Researcher: The target is archaeal Rrp41, a subunit of the RNA-degrading exosome. Its sequence is MSGHTDMVLVNEEGIRIDGRRTDEKRPIRIEAGVLKNADGSCYLEIGKNKVLCAVYGPRECRPRHLQDPTKAIIQCKYNMEAYSVTDRKRPGTDRRSVEISKLISEALSSVVQLELYPRASIDVYIEILQANAGTRCAGLTAASVALADAGIPMRDIVPAIACGKADDKVLLDLNKEEDNYGQADVPLAIVPSTDEIVLLQMDGNMTREELEYGLDMAFKAAHEVSDIQKDALRRRYTEISKKEGESDE

The starting minibinder, 64 residues long, is MYQRFSLFRKGDDIHINFYDDDDDDDDDDFVTLDEFIEIIKSKFFPDYEVIYDDDGKSATFQKR

The predicted pose of the binder on its target:
Amino acid sequence: MSGHTDMVLVNEEGIRIDGRRTDEKRPIRIEAGVLKNADGSCYLEIGKNKVLCAVYGPRECRPRHLQDPTKAIIQCKYNMEAYSVTDRKRPGTDRRSVEISKLISEALSSVVQLELYPRASIDVYIEILQANAGTRCAGLTAASVALADAGIPMRDIVPAIACGKADDKVLLDLNKEEDNYGQADVPLAIVPSTDEIVLLQMDGNMTREELEYGLDMAFKAAHEVSDIQKDALRRRYTEISKKEGESDE
Amino acid sequence: MYQRFSLFRKGDDIHINFYDDDDDDDDDDFVTLDEFIEIIKSKFFPDYEVIYDDDGKSATFQKR
């Protein structure tokens, strides 16, 4: 994808159009347990992105032909609402949503203890309510929280964030303009306890040195995102404990 | 921007797809496929062996 702009995305001092330094994430807000009818849920904001995730299961796998007799499967559906984007949607976006759904499912499958639930599915619905770049990372980050909120055993939470390049500068966490008019986008998801990579993509071009620097920056930031995810879950548990104590009295 | 690499986990293995097979590869400064693999292996998967698939479009990292 390419666009053209005369605007300076990153000035010579490394200040971006939204006022961030090159190594700075957008503001993040995460709330767990936001949907009463889901087994687990998460609402997430990062910059102008707004994401809602619902988790159901483990439950009977449907359709049955996808069933695995030895473990659960994760069925992820990543959807971008028509009102969430400023551009007109085209038929090709369904293929992108299917690809992203598969990537998120594979990443989450690597941390969920699926063998505990043979013949079941864990159904993960990700709705991008407002899109402003980095939505696959935002979706995966929210889905990881929603799975934990559902009480599904996982070996770790999964944070995701991207690095990239615009105006010949390596940047953390691209906004919409940087993604549209920039030079590279490199989304990353990790398992913080082991530093394993469970998703890594590269669009566009970087030199070797730029990629190494960008990955180091993204890894550090992913660990920070995991702390925000864990804080949201701790706040949710505190809320539940207070409500149960008051109700019992 | 066009997608060049996609790396994802599948079971105990790590899979990589490559998408940039044709073209205009005279820019010596951009990271190559071999450099991308080397960075990922050396920094993040040092205990994994890289096995390139015969189709030239994918590779697998397998733990030794």

What site does it occupy?

Modeller: It lies along the target strand around L200 and M202, the following loop, and the helix carrying R208 to F219. Binder R4, F5 and L7, in the first strand, hydrogen-bond to the target strand's backbone, while the binder's first helix covers nearby hydrophobic residues. Below, residues numbered up to 64 are the binder's and higher ones the target's. Every structure and outcome here is a computer prediction, with nothing measured in a lab.

Researcher: With that design as the baseline, what does Q3F+R9W+K10H+E35W do?

Modeller: It underperforms badly in silico. In the baseline, R9 forms a salt bridge with target E196, Q3 rests against D203 and E35 against R208. Tryptophan cannot keep that bridge, which may matter, but the mutant has no reliable placement from which to read new contacts.

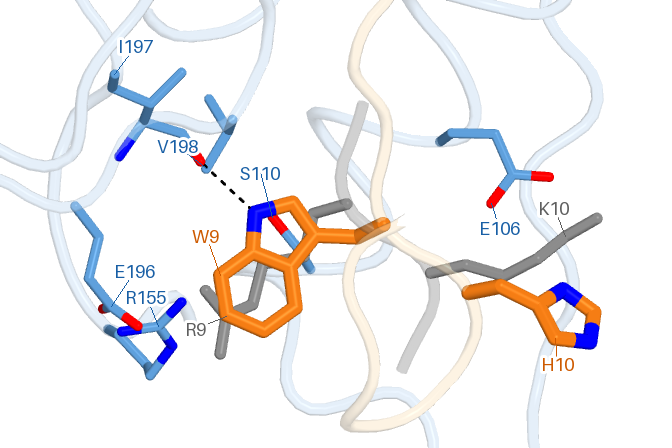
R9W and K10H near target E106, S110 and E196, with old side chains gray, new ones orange and target residues blue. Dashes in these pictures mark polar contacts in a single prediction; some don't hold up in repeat predictions, and the text doesn't count them.

Researcher: What about S6V+E38W+K43N?

Modeller: This mutant underperforms. On the strand, V6 trades serine's hydrogen bond to target Q201 for packing against L103 and Q201. The helix edits remove the salt bridges from E38 to target R208 and from K43 to D216, leaving only glancing contacts. Losing those charge pairs is a plausible cost.

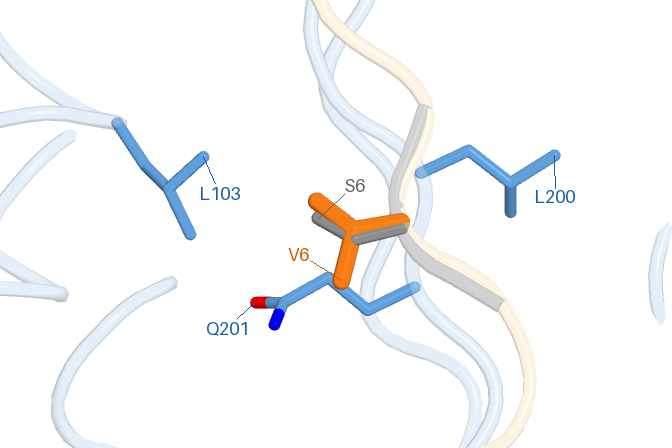
S6V beside target L103, L200 and Q201.

Researcher: And Q3H+K10H+F30T+E38Q?

Modeller: It also underperforms the baseline. H3, H10 and T30 gain hydrogen bonds to target Q201, E106 and N205, respectively. However, neutral Q38 loses the R208 salt bridge, and M1 slips off target D179, Q183 and A184. The new bonds apparently do not compensate.

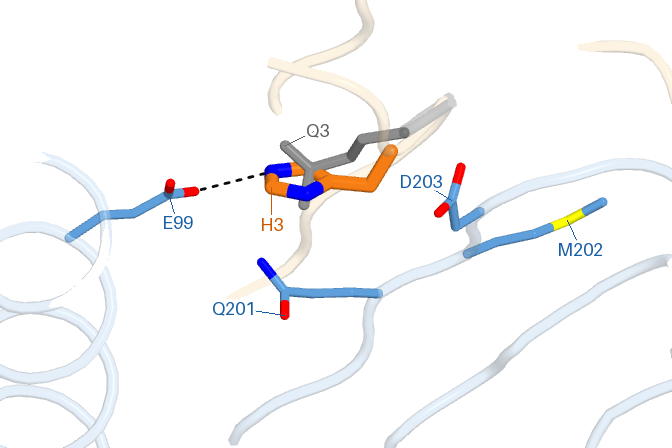
Q3H with target E99, Q201 and D203.

Researcher: How does F8L+V31I+I39L fare?

Modeller: It outperforms in silico and becomes the baseline. L8 still touches target L103, and loop residue I31 keeps its backbone bond to M206. Contact with target L211 passes from position 31 to helix residue L39, and K43 adds a salt bridge to E212, although S6 loses its bond to Q201. Together these conservative swaps may seat the helix better.

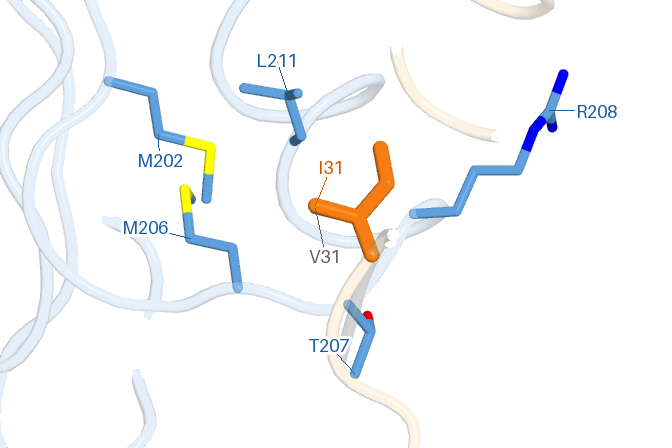
V31I among target M202, M206, R208 and L211.

Researcher: From there, what does L8E+F30H+E38A give?

Modeller: It performs about level, so the baseline stays. E8 gives up packing on target L103 and sits near the like-charged E106, H30 keeps the contact with N205, and A38 loses the R208 bridge. The contacts do not explain the unchanged result, but it suggests that this bridge is dispensable.

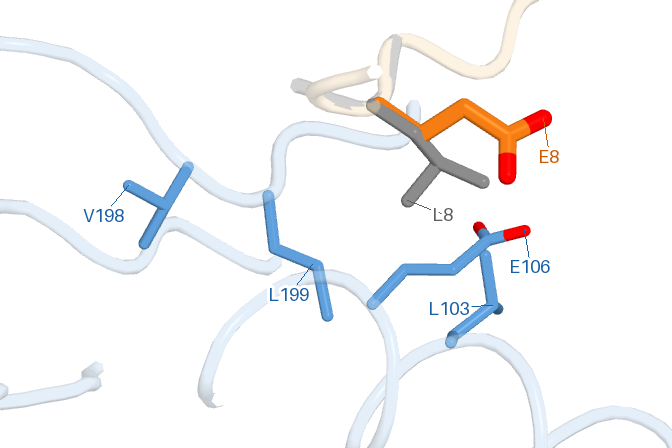
L8E near target L103, E106 and L199.

Researcher: What happens with F5M+S6L+R9Q, all in the first strand?

Modeller: The mutant underperforms by a wide margin, and its position on the target is uncertain. Baseline F5 lays its ring against target M202, and R9 pairs with E196. Flexible methionine and uncharged glutamine may loosen both holds.

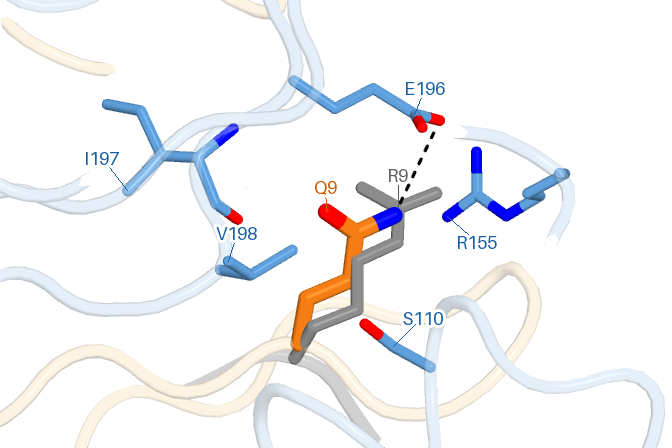
R9Q with target S110, R155 and E196.

Researcher: And with Y2K+R9Y+I31W?

Modeller: That one underperforms heavily too, with no dependable pose. Baseline Y2 bonds to target G204 through its backbone, and I31 fits against M202 and R208. Tryptophan could crowd that spot, while tyrosine at position 9 removes the charge facing E196.

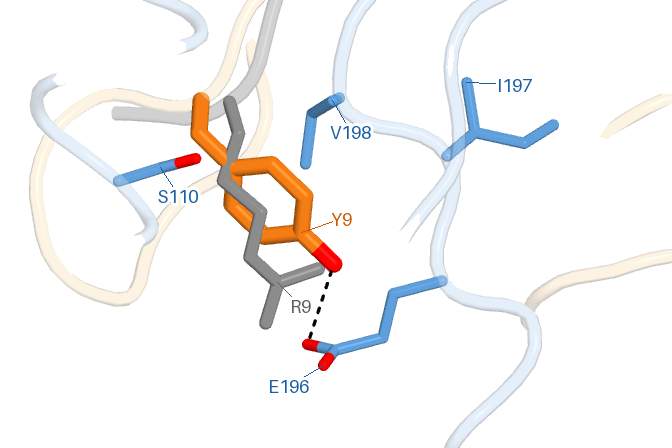
R9Y beside target S110, E196 and V198.

Researcher: How about M1S+Q3R+S6L?

Modeller: In silico, it underperforms. Small S1 bonds to target N205 but abandons methionine's packing around Q183 to D185. R3 takes over the G204 backbone bond from Y2, and R4 loses its bonds to M202 and N205, suggesting that the N-terminus has shifted. L6 meanwhile gains packing on target L103 and Q201.

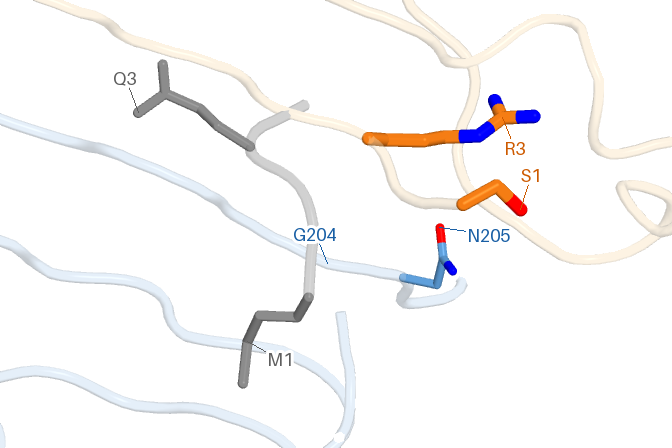
M1S and Q3R near target G204 and N205, with the old binder laid onto the new pose.

Researcher: What comes of R9W+F36W+F45Y?

Modeller: It underperforms severely. W9 lies against target S110, E196 and V198, and both it and Y45 hydrogen-bond to the I197 backbone, but the E196 salt bridge is gone. In the helix, W36 keeps target L200 and loses L211, while F44 loses L215. The missing charge, a helix displaced by the larger ring, or both could be responsible.

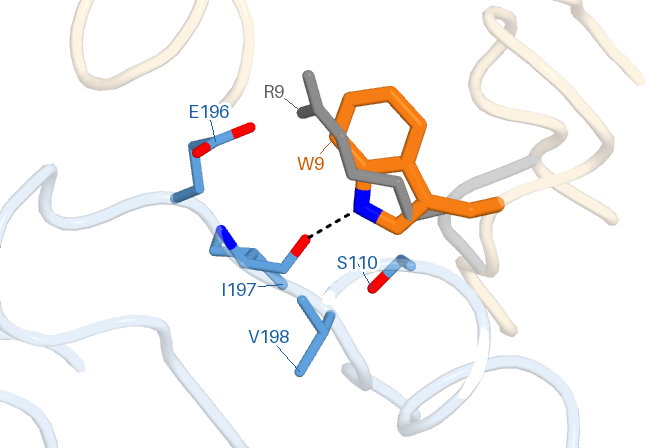
R9W against target S110, E196, I197 and V198.

Researcher: And S6L+F30D+E38D+F45Y?

Modeller: This mutant outperforms, and all four edits enter the baseline. L6 packs against target L103 and Q201, which serine only grazed. Loop residue D30 stays against N205, D38 preserves the R208 bridge, and Y45, just past the helix, adds a hydroxyl and hydrogen-bonds to the I197 backbone. S6L and F45Y each appear in an earlier underperforming mutant, so credit belongs to the combination.

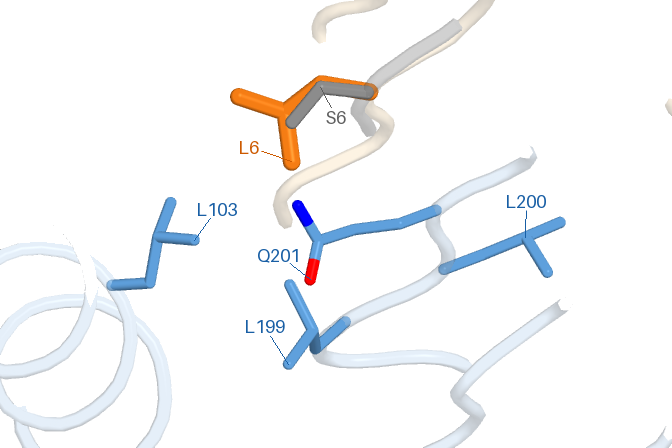
S6L beside target L103, L199 and Q201.

Researcher: On that baseline, what does Y2K+R4I+L7F+D29I do?

Modeller: It underperforms sharply. F7 contacts target L103 and E106 instead of I197 and L200, and the backbone bonds from positions 2, 4, 5 and 7 all vanish. Position 29 stays peripheral. The strand pairing seems to come apart, perhaps because phenylalanine fits leucine's place poorly or I4 lacks arginine's bond to N205.

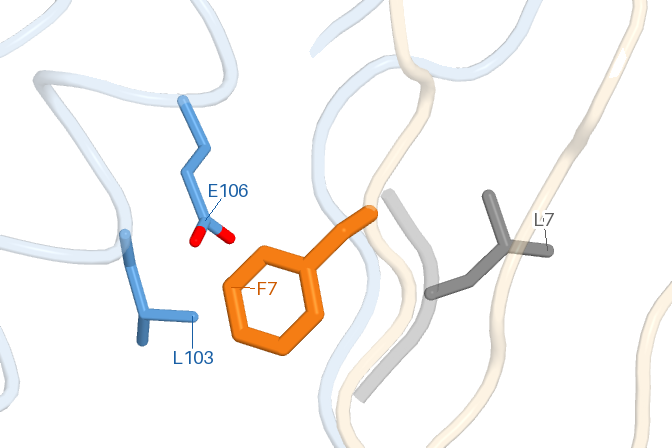
L7F with target L103 and E106, the old binder laid onto the new pose.

Researcher: What about M1F+L7W+L39D?

Modeller: It greatly underperforms and cannot be placed with confidence. Baseline M1 nestles by target Q183 and A184, L7 against I197 and L200, and L39 against L211 and E212. Tryptophan may be too large, and aspartate would put negative charge beside both a leucine and a glutamate.

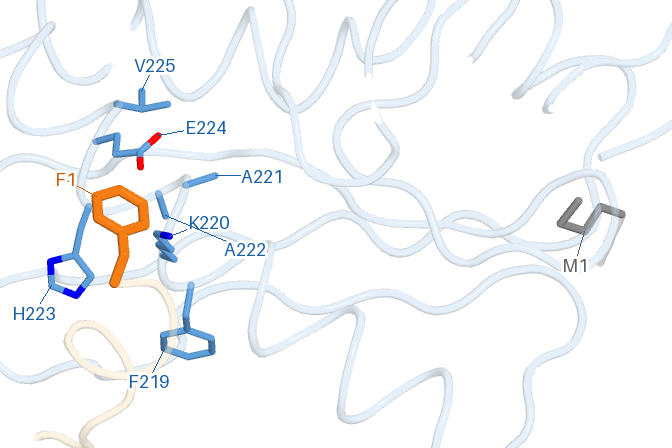
M1F, with the mutant laid onto the baseline pose and target F219 to V225 drawn.

Researcher: How does R4Q+D29S+E35I+D38P compare?

Modeller: It strongly underperforms in silico, leaving no trustworthy pose. D29 and E35 hardly reach the target in the baseline, whereas R4 bonds to M202 and N205, and D38 pairs with R208. Glutamine may disturb the start of the strand, and proline, lacking a backbone amide hydrogen, may disrupt the helix.

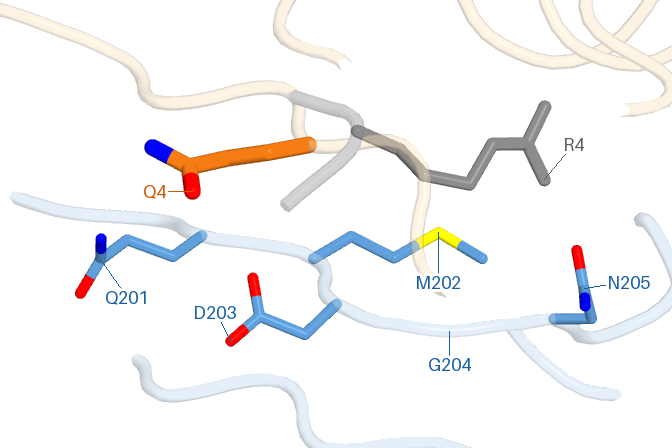
R4Q near target M202 and N205, with the mutant laid onto the baseline pose.

Researcher: And F5N+L7V+R9N+I31Q?

Modeller: Again the mutant underperforms by far, with its placement unresolved. Polar side chains replace F5 and I31, which both cover target M202. Valine shortens the reach toward I197 and L200, and N9 cannot form the E196 bridge. Several supports probably go at once.

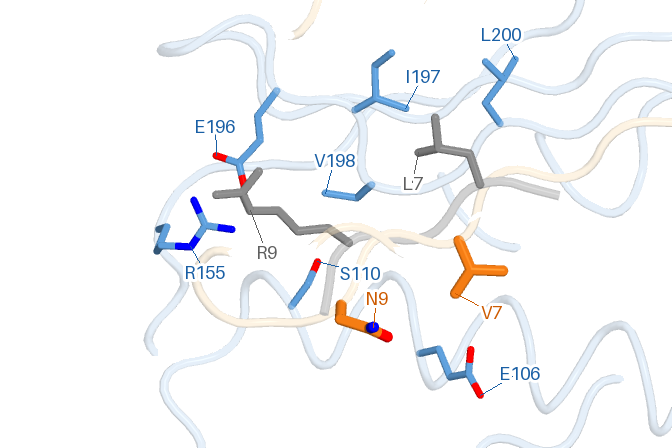
R9N and L7V near target E196, I197 and L200, with the mutant laid onto the baseline pose.

Researcher: What does F5H+R9V+L39I+F44Y give?

Modeller: It underperforms drastically, and its contacts are too uncertain to read. Baseline F44 sits among target I197, L215 and F219, where a hydroxyl may be unwelcome. H5 would be more polar against M202, and V9 drops the charge. L39I restores the starting residue, making it a less likely cause.

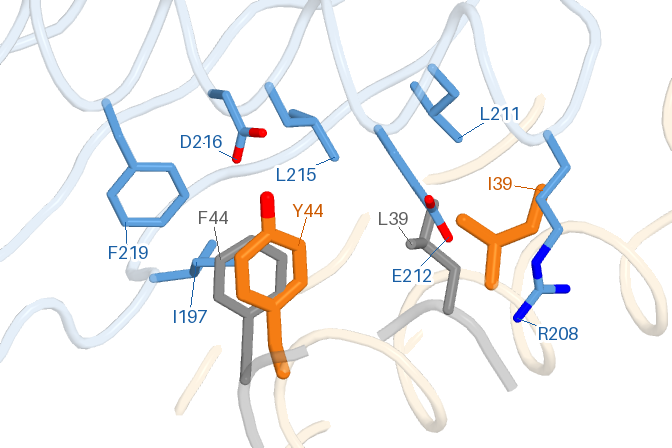
F44Y and L39I with target I197, L211, L215 and F219.

Researcher: Which design is best overall?

Modeller: The one carrying F8L+V31I+I39L and S6L+F30D+E38D+F45Y, which outperforms the start in silico with a confidently predicted interface. Its sequence is MYQRFLLLRKGDDIHINFYDDDDDDDDDDDITLDEFIDLIKSKFYPDYEVIYDDDGKSATFQKR

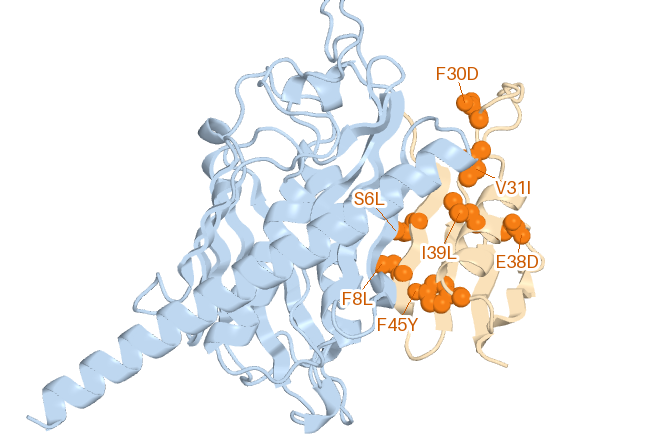
The final complex, with the target pale blue, the binder pale orange and side chains changed from the start as orange spheres.

Researcher: So what does this target want from a binder?

Modeller: The predictions favor a strand paired with the backbone of target L200 and M202, with phenylalanine at binder position 5, leucine at 7 and arginine at 9 facing E196. M1 and R4 hold the N-terminal end. They also favor medium aliphatic side chains at 6, 31 and 39, and phenylalanines at 36 and 44 over the hydrophobic patch around target L211 and F219. At the rim, K43 meets target E212 and D216, and Y45 offers a hydrogen bond. Positions 8, 30 and 38 look more tolerant.

The predictions disfavor replacing R9, resizing L7, enlarging 31 or 36 to tryptophan, making the hydrophobic anchors polar, or putting proline in the helix. Because every mutant combines edits, each preference remains an inference.